A binder at this site has to satisfy a chemically mixed surface, where aromatic and aliphatic side chains lie among charged ones, spread over helix, strand and loop. It must cover the nonpolar parts without stranding polar groups away from water. The target is an AraC effector-binding domain-containing protein from Candidatus Lokiarchaeota, possibly a single domain of it, and the binder is a nanobody. Every structure and outcome here is computed, and none comes from a binding measurement.

Target sequence: MEPIIIKNRVFRLLGCVYYGDPFHFHSKKEWTYENEIGLLWKRFGGLIRKYSILLDKINANPEFGYEVHLEPEEYRETKQYYVIVGIEVNNIEEIPLEMFIKILPRTDYILVTTKVNSSNTEIQDLYDEWIPKNNYQNSYPYLIQAYEQKRYFGLENPASEIDWYIPIKPVEK

Starting nanobody: QVQLQESGGGLVQAGGSLRLSCAASGSTDNIWSMGWYRQAPGKQREFVAISGIKKTDYAGSVKGRFTISRDNAKNTVYLQMNSLEPEDTAVYYCNVKQLGGDYWGQGTQVTVSA

Backbone model:
Amino acid sequence: MEPIIIKNRVFRLLGCVYYGDPFHFHSKKEWTYENEIGLLWKRFGGLIRKYSILLDKINANPEFGYEVHLEPEEYRETKQYYVIVGIEVNNIEEIPLEMFIKILPRTDYILVTTKVNSSNTEIQDLYDEWIPKNNYQNSYPYLIQAYEQKRYFGLENPASEIDWYIPIKPVEK
Amino acid sequence: QVQLQESGGGLVQAGGSLRLSCAASGSTDNIWSMGWYRQAPGKQREFVAISGIKKTDYAGSVKGRFTISRDNAKNTVYLQMNSLEPEDTAVYYCNVKQLGGDYWGQGTQVTVSA
Repeated sequence: MEPIIIKNRVFRLLGCVYYGDPFHFHSKKEWTYENEIGLLWKRFGGLIRKYSILLDKINANPEFGYEVHLEPEEYRETKQYYVIVGIEVNNIEEIPLEMFIKILPRTDYILVTTKVNSSNTEIQDLYDEWIPKNNYQNSYPYLIQAYEQKRYFGLENPASEIDWYIPIKPVEK
Repeated sequence: QVQLQESGGGLVQAGGSLRLSCAASGSTDNIWSMGWYRQAPGKQREFVAISGIKKTDYAGSVKGRFTISRDNAKNTVYLQMNSLEPEDTAVYYCNVKQLGGDYWGQGTQVTVSA
């Protein structure tokens, strides 16, 4: 699959944030859809429905849901990071106090679409092979998963697609 | 919150037909998809059929025999199951997805006798 280059994109996200290790184990249990990321999405879903009238006023009717995994400086030592779930907004003046605003830096991205059952392998190959081979490097320590209303039917449906945005910049010499 | 009410399961002979229904109520604005999954004893839950905004899709094992349809005015999804085989015996679960919402019914038993 050939990545698409997106130039000079700014994401302004309204949603919820988690900090920690979202896969911290209850060591006797297998992974379930109710991990910390799943709980974050449930909380966010509740909030967008609670504030639906206000969100309609600011044109925050989503065709996409976004999930950002952002590794802070301490990640290498703590293995803790941020997960942000949200919708894209253009107007941030009248937001609910219970919700979080994140404005990601302006940067170029590669955009790749994967099926849910092959995404880990395909994304790892982008980091390991495609990005360095094409003289790019990561511009920021995060990645974005995007779930489109028309193409996402849950992790359990093999027809579901996920869009991935990986921030890139040219390798400096 | 979304509440789901499933109906239409039962016992049928091989080659027969059943129609499952699932009605969604509660906070049903902006439903992304409604669908059906099934779980046979000792097996993992598997995908059967999905009705999304612009896409209808089926598991390969049921294509041509099962038809999913949706009544948006009633927030109800149907599964017409024709040419049933004993391998279709399972508990059938309705699933409804919204952004940040994932809801499952209690399940309805379908048993196909030889």

Residues are numbered sequentially along each chain, not by an antibody scheme. Each variant is built on and compared with the incumbent, the best design up to that point.

## Position 29 in CDR1

Asp29Ser is predicted to boost binding. Neither the aspartate nor the serine keeps a steady contact with the target, and the only interface change is that binder Leu99 leaves target Gly65. The contacts do not explain the gain, though removing a charge might act indirectly on the loop. This variant becomes the incumbent.

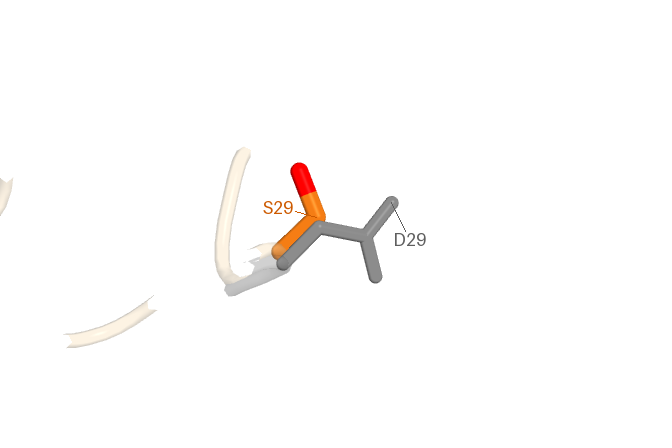
Asp29Ser has no target residue near enough to draw; in the close-ups, old side chains are gray, new ones orange and target residues blue. In every panel, a dashed line is a polar contact in that particular model; only those that persist from model to model count as bonds in the text.

## Position 97 in CDR3

Lys97Arg leaves predicted binding about the same. The lysine rests against target Phe153 and Gly154 and forms a salt bridge with Glu156. Arginine keeps the first two contacts and adds Tyr152, but loses the bridge. Binder framework Arg45 pairs with target Glu156 instead, and binder Asp102 is no longer near that like charge. These exchanges may roughly cancel, and the incumbent stands.

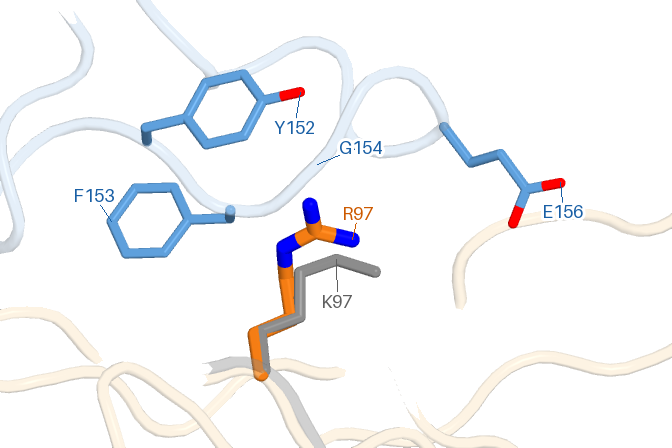
Lys97Arg with target Tyr152, Phe153, Gly154 and Glu156.

## Position 99 in CDR3

Leu99Ile is predicted to diminish binding sharply. The leucine nestles against Trp41, Phe44 and Ile48 of a target helix, while its backbone hydrogen-bonds to Arg49. With isoleucine, the nanobody cannot be placed with confidence. The two side chains are equally large and similarly nonpolar, so shape probably matters: isoleucine branches closer to the backbone.

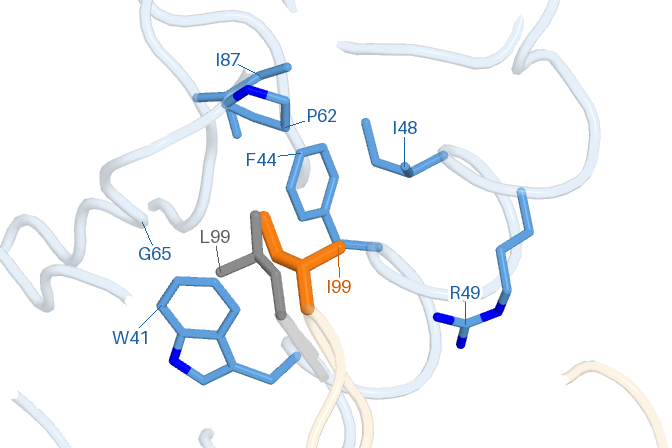
Leu99Ile with target residues including Trp41, Phe44, Ile48 and Arg49.

## Position 103 in CDR3

Tyr103Asp is computed to be strongly unfavorable. The tyrosine only grazes target Arg49, and although an aspartate might seem a natural partner for arginine, the variant yields no reliable complex. So slight a contact cannot account for the loss. The ring may instead support the nanobody's own loop.

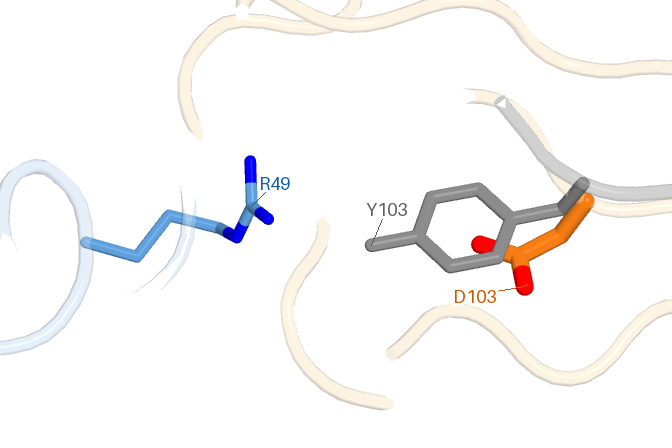
Tyr103Asp beside target Arg49.

## Position 32 in CDR1

With Trp32Val, predicted binding is greatly diminished. The tryptophan lies across target Tyr147, Glu148, Gln149 and Tyr152, where a strand runs into a loop. Valine leaves the binding mode uncertain, plausibly because its short side chain cannot cover the surface that the broad indole ring does.

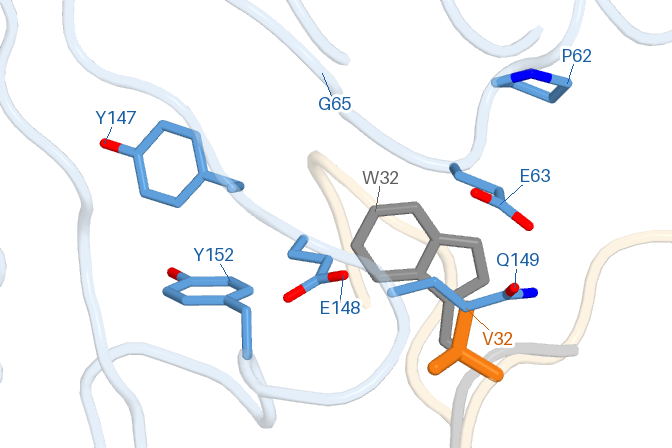
Trp32Val laid onto the incumbent's pose, with target residues including Tyr147, Glu148, Gln149 and Tyr152.

## Lysine at position 32

Trp32Lys is computed to be highly unfavorable. Lysine is long and could in principle pair with target Glu148, yet no dependable arrangement replaces the tryptophan's contacts. A flexible, charged chain appears to be a poor substitute for a flat ring on this patch.

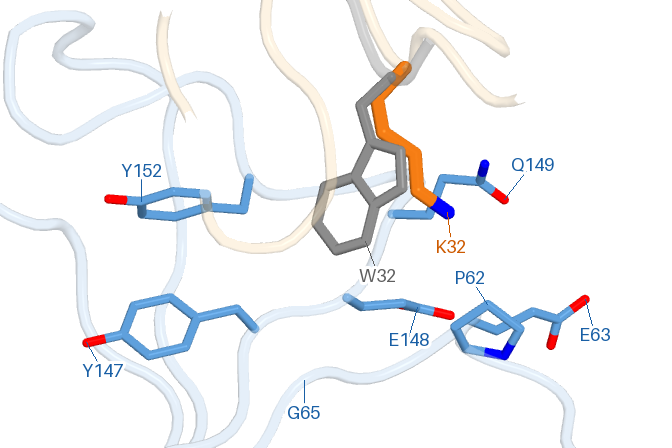
Trp32Lys superimposed on the incumbent's pose, near target Tyr147, Glu148, Gln149 and Tyr152.

## Positions 32 and 97

Together, Trp32Tyr/Lys97Arg are predicted to diminish binding severely. The model no longer settles on a complex, so neither the tryptophan's contacts nor the lysine's bridge to target Glu156 has a clear successor. Since Lys97Arg alone is neutral, suspicion falls on the smaller ring at position 32, though a joint effect remains possible.

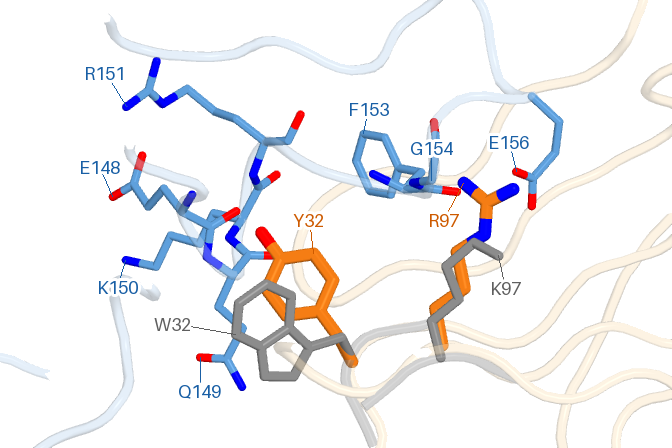
Trp32Tyr/Lys97Arg laid onto the incumbent's pose, with target residues including Glu148, Gln149, Phe153 and Glu156.

## Position 53 in CDR2

Ile53Tyr is computed to be roughly neutral. Isoleucine touches target Gln149, and tyrosine reaches Lys150 as well. Binder Lys54 is no longer close to the like charge of target Lys150, and binder Leu99 regains target Gly65. The position evidently has room for a ring, but the added contact brings no net gain, and isoleucine stays.

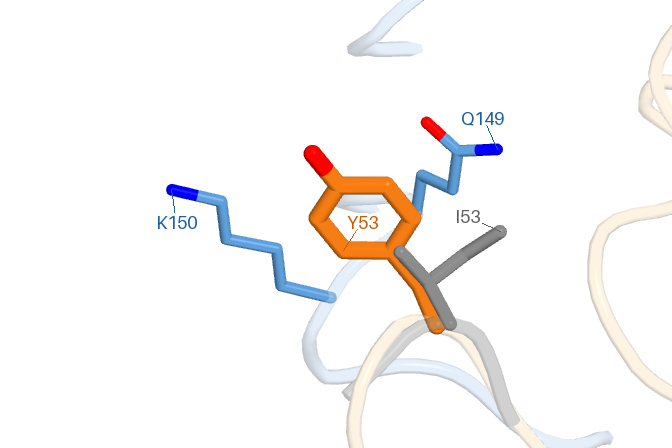
Ile53Tyr with target Gln149 and Lys150.

## Tyrosine at position 99

A large drop in binding is predicted for Leu99Tyr. Where leucine fits against target Trp41, Phe44 and Ile48, tyrosine gives no trustworthy placement. Its longer, rigid ring and polar hydroxyl probably suit this nonpolar recess poorly. As with isoleucine, exact fit seems to count for more than general hydrophobicity.

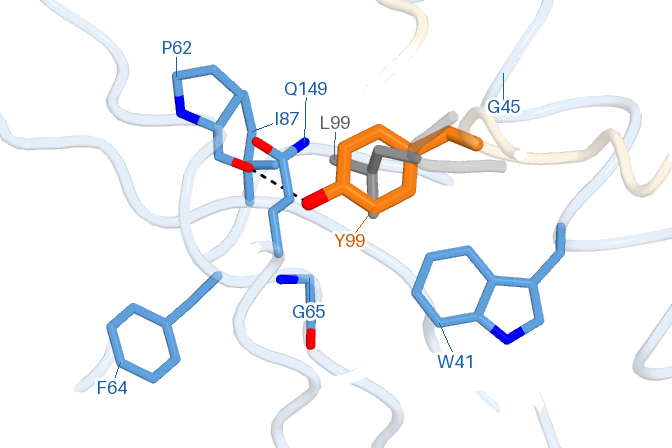
Leu99Tyr with target residues including Trp41, Gly45, Pro62, Gly65 and Ile87.

## Positions 101 and 102 in CDR3

Gly101Thr/Asp102Glu is computed to be very unfavorable. In the incumbent, Gly101 brushes target Arg49, while Asp102 leans on target Tyr33 and lies near the like-charged Glu156. The variant's position on the target is unresolved. Threonine restricts the backbone and glutamate extends the negative charge farther, but their effects cannot be separated.

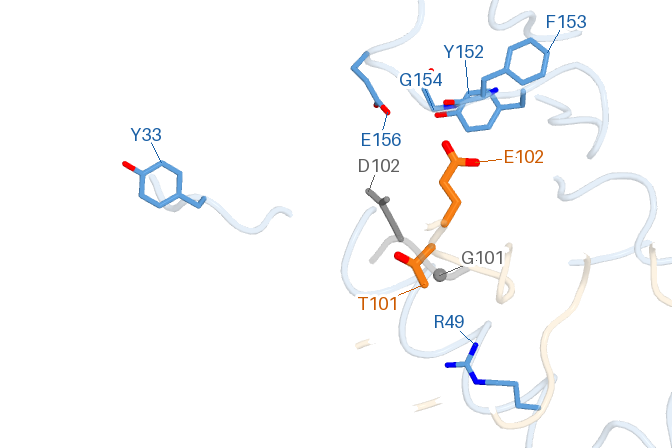
Gly101Thr/Asp102Glu with target residues including Tyr33, Arg49 and Glu156.

## Position 100 in CDR3

Gly100Thr is predicted to diminish binding greatly. The glycine's backbone hydrogen-bonds to target Arg49, right beside the bond made by binder Leu99. With threonine, no convincing complex emerges. A side chain here may crowd the target helix or prevent a backbone turn that glycine makes easily.

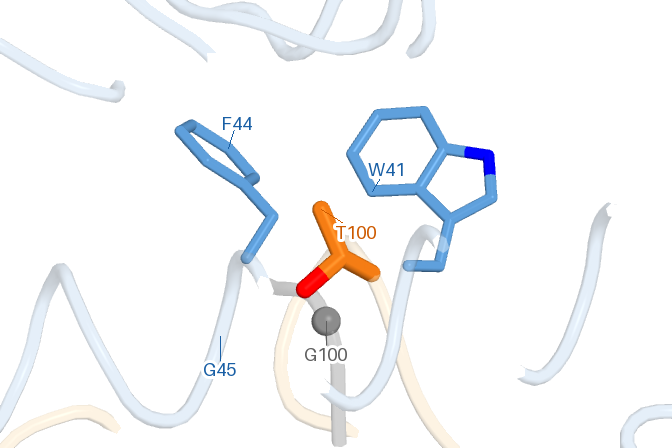
Gly100Thr placed on the incumbent's pose, with target Trp41, Phe44 and Gly45.

## Positions 99 and 102

The pair Leu99His/Asp102Met is computed to be strongly unfavorable, and its docking is uncertain. Methionine removes a negative charge near target Glu156, but histidine brings a polar ring to the leucine's place against Trp41, Phe44 and Ile48. The earlier results at position 99 make histidine a likely cause, without clearing methionine.

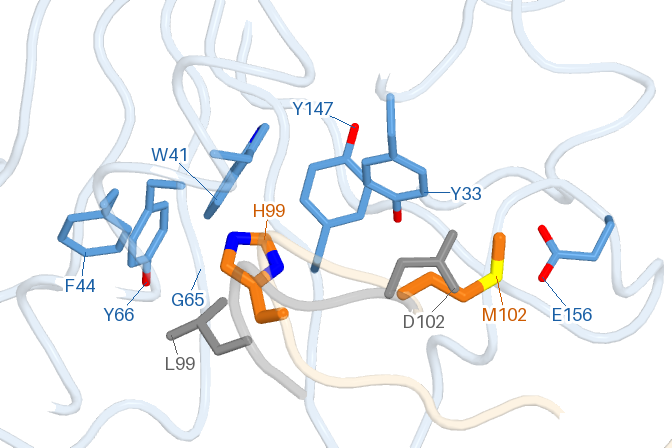
Leu99His/Asp102Met laid onto the incumbent's pose, with target residues including Tyr33, Trp41, Phe44 and Glu156.

## Valine at position 53

Ile53Val is predicted to boost binding. Valine touches target Gln149 just as isoleucine does, with one carbon fewer, so the contacts offer no explanation. Nor is there a simple size rule, since the larger tyrosine is tolerated. The new incumbent carries Ser29 and Val53.

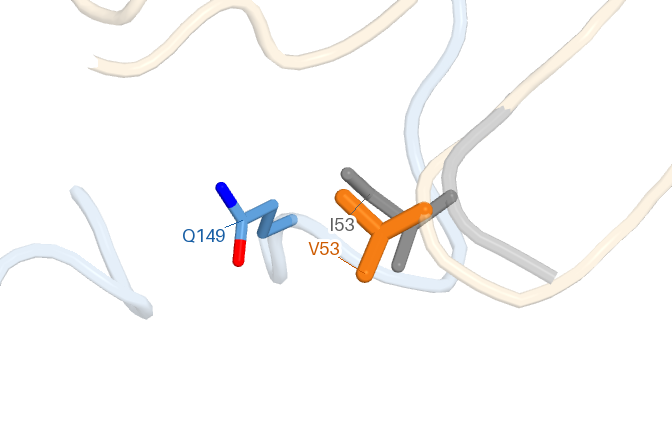
Ile53Val beside target Gln149.

## Alanine at position 101

Gly101Ala is computed to be highly unfavorable. Both residues make only glancing contact with target Arg49, but the neighbors change: binder Leu99 loses target Phe44, and binder Gly100 loses its backbone hydrogen bond to Arg49. One added methyl group apparently shifts the tip of CDR3, which suggests that this glycine serves the loop's shape.

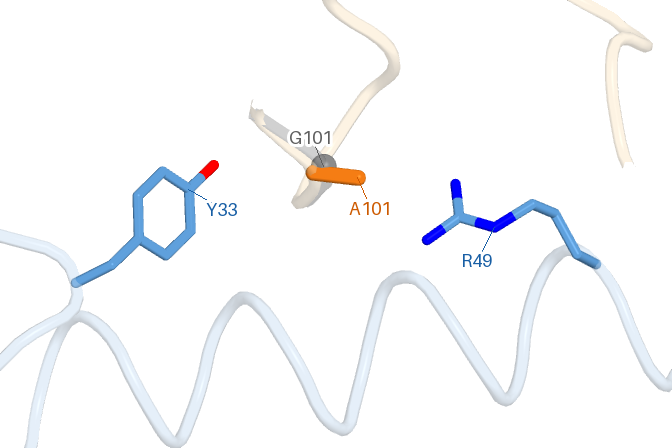
Gly101Ala with target Tyr33 and Arg49.

## Positions 53 and 97

A boost in binding is predicted for Val53His/Lys97Val. His53 keeps target Gln149 and adds Lys150, which binder Lys54 stops touching. Val97 meets target Tyr152, giving up the lysine's contacts with Phe153 and Gly154 and its salt bridge to Glu156. As in the Lys97Arg variant, binder Arg45 takes over that bridge.

At the CDR3 tip, Leu99 trades target Trp41 for Pro62, and Gly100 loses its hydrogen bond to target Arg49, so that bond is apparently dispensable here. Neither replacement can be credited alone. Both join Ser29 in the new incumbent.

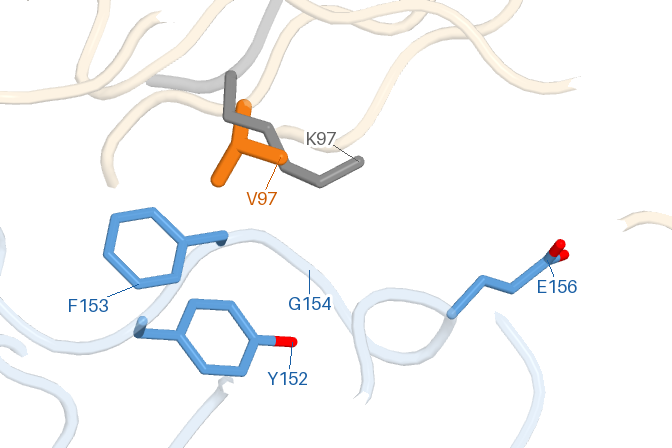
The Lys97Val replacement with target Tyr152, Phe153, Gly154 and Glu156.

## Serine at position 100

Gly100Ser is predicted to diminish binding. The glycine now skims target Trp41, Lys42, Gly45 and Arg49, and serine keeps all but Arg49. Binder Leu99 recovers target Trp41 but loses Phe44 and Pro62. Binder Val97 gains target Phe153, and binder Asp102 forms a hydrogen bond to the backbone of target Leu155, yet these additions do not compensate. Even a small side chain seems to unseat the neighboring leucine.

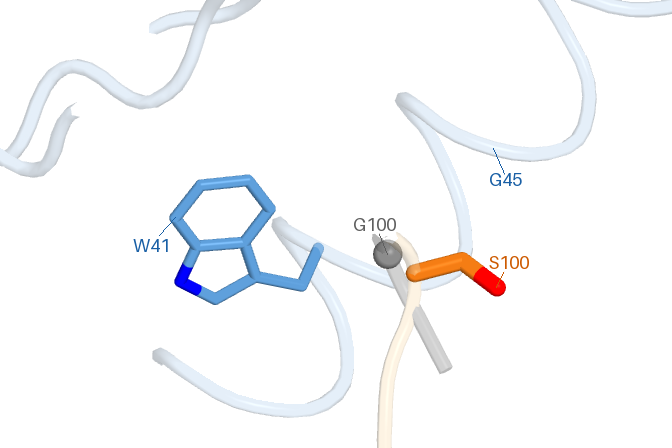
Gly100Ser with target Trp41 and Gly45.

## Position 95 at the base of CDR3

Asn95Pro is computed to be strongly unfavorable. The asparagine lightly touches target Phe153, whereas proline has no steady contact. Elsewhere, binder Tyr37 gains a hydrogen bond to target Asn157 and binder Val97 reaches Phe153, so the contacts do not explain the loss. Proline lacks a backbone NH and may disturb the strand that launches CDR3.

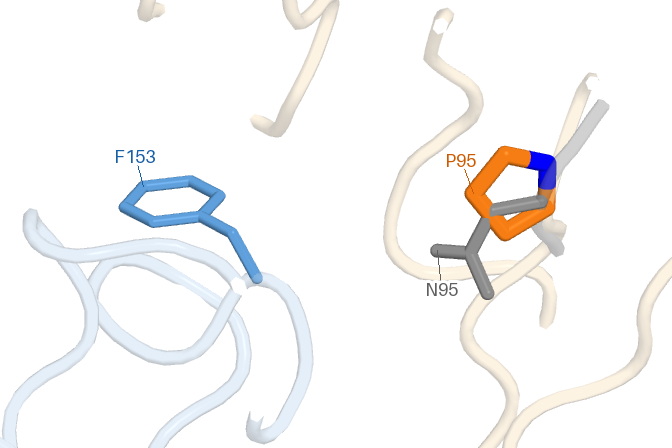
Asn95Pro beside target Phe153.

## Positions 32 and 100

Trp32Tyr/Gly100Leu is predicted to diminish binding steeply, and no credible complex is found. Tyrosine shrinks the ring that covers target Tyr147, Glu148, Gln149 and Tyr152, while leucine adds bulk where glycine skims the target helix. Earlier variants point to sensitivity at both positions, so either replacement could be responsible.

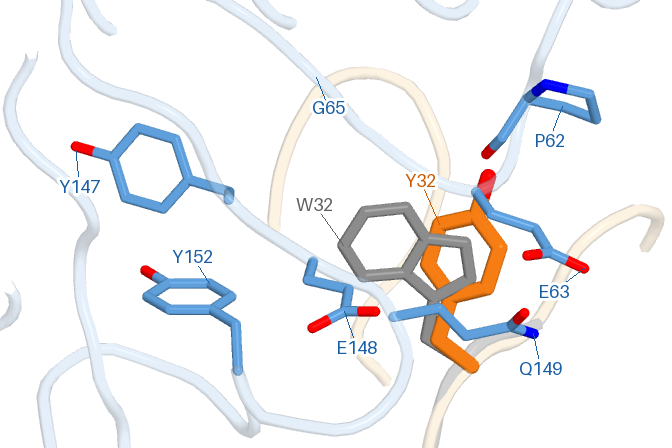
The Trp32Tyr replacement laid onto the incumbent's pose, with target residues including Tyr147, Glu148, Gln149 and Tyr152.

## The resulting design

The best design overall is Asp29Ser/Ile53His/Lys97Val relative to the start. It is predicted to bind far better than the starting nanobody, and its interface is modelled with confidence.

Final nanobody: QVQLQESGGGLVQAGGSLRLSCAASGSTSNIWSMGWYRQAPGKQREFVAISGHKKTDYAGSVKGRFTISRDNAKNTVYLQMNSLEPEDTAVYYCNVVQLGGDYWGQGTQVTVSA

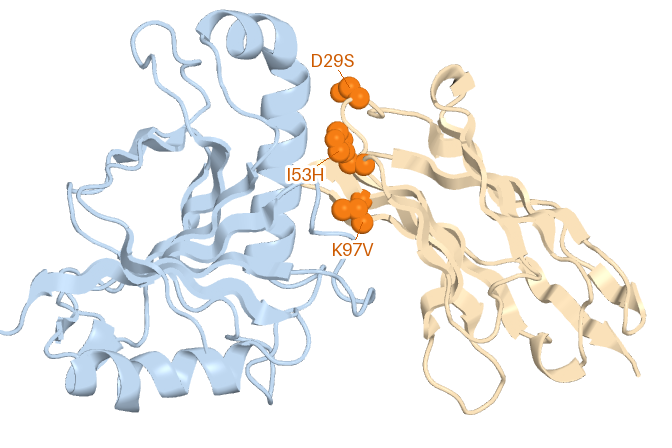
The whole final complex, with the target pale blue, the binder pale orange and the side chains that differ from the start as orange spheres.

## What the target wants

The predictions favor two nonpolar anchors on the binder. One is the broad ring of Trp32, over target Tyr147, Glu148, Gln149 and Tyr152. The other is Leu99, fitted against target Phe44, Ile48 and Pro62. Target Arg49 is held by hydrogen bonds from binder Gln98 and the Leu99 backbone. Glycines at binder positions 100 and 101 are preferred, probably because they let this loop tip seat properly.

The target's loop from Phe153 to Pro158 meets both CDR2 and the framework. Binder Ile50 and Lys55 cover Phe153, binder Tyr37 and Trp104 flank Glu156 while Arg45 supplies its countercharge, and binder Phe47 lies against Asn157 and Pro158. Binder Asp102 also hydrogen-bonds to target Tyr33. These contacts come from the model, and none is tested by a single replacement.

There is more freedom at binder positions 29, 53 and 97. The predictions favor serine over aspartate at 29 and histidine at 53 together with valine at 97, which needs no positive charge in this design. They argue against replacing Trp32 or Leu99, even with close relatives, and against side chains at 100 or 101, proline at 95 and aspartate at 103, although the native residues at these last four positions make little side-chain contact with the target.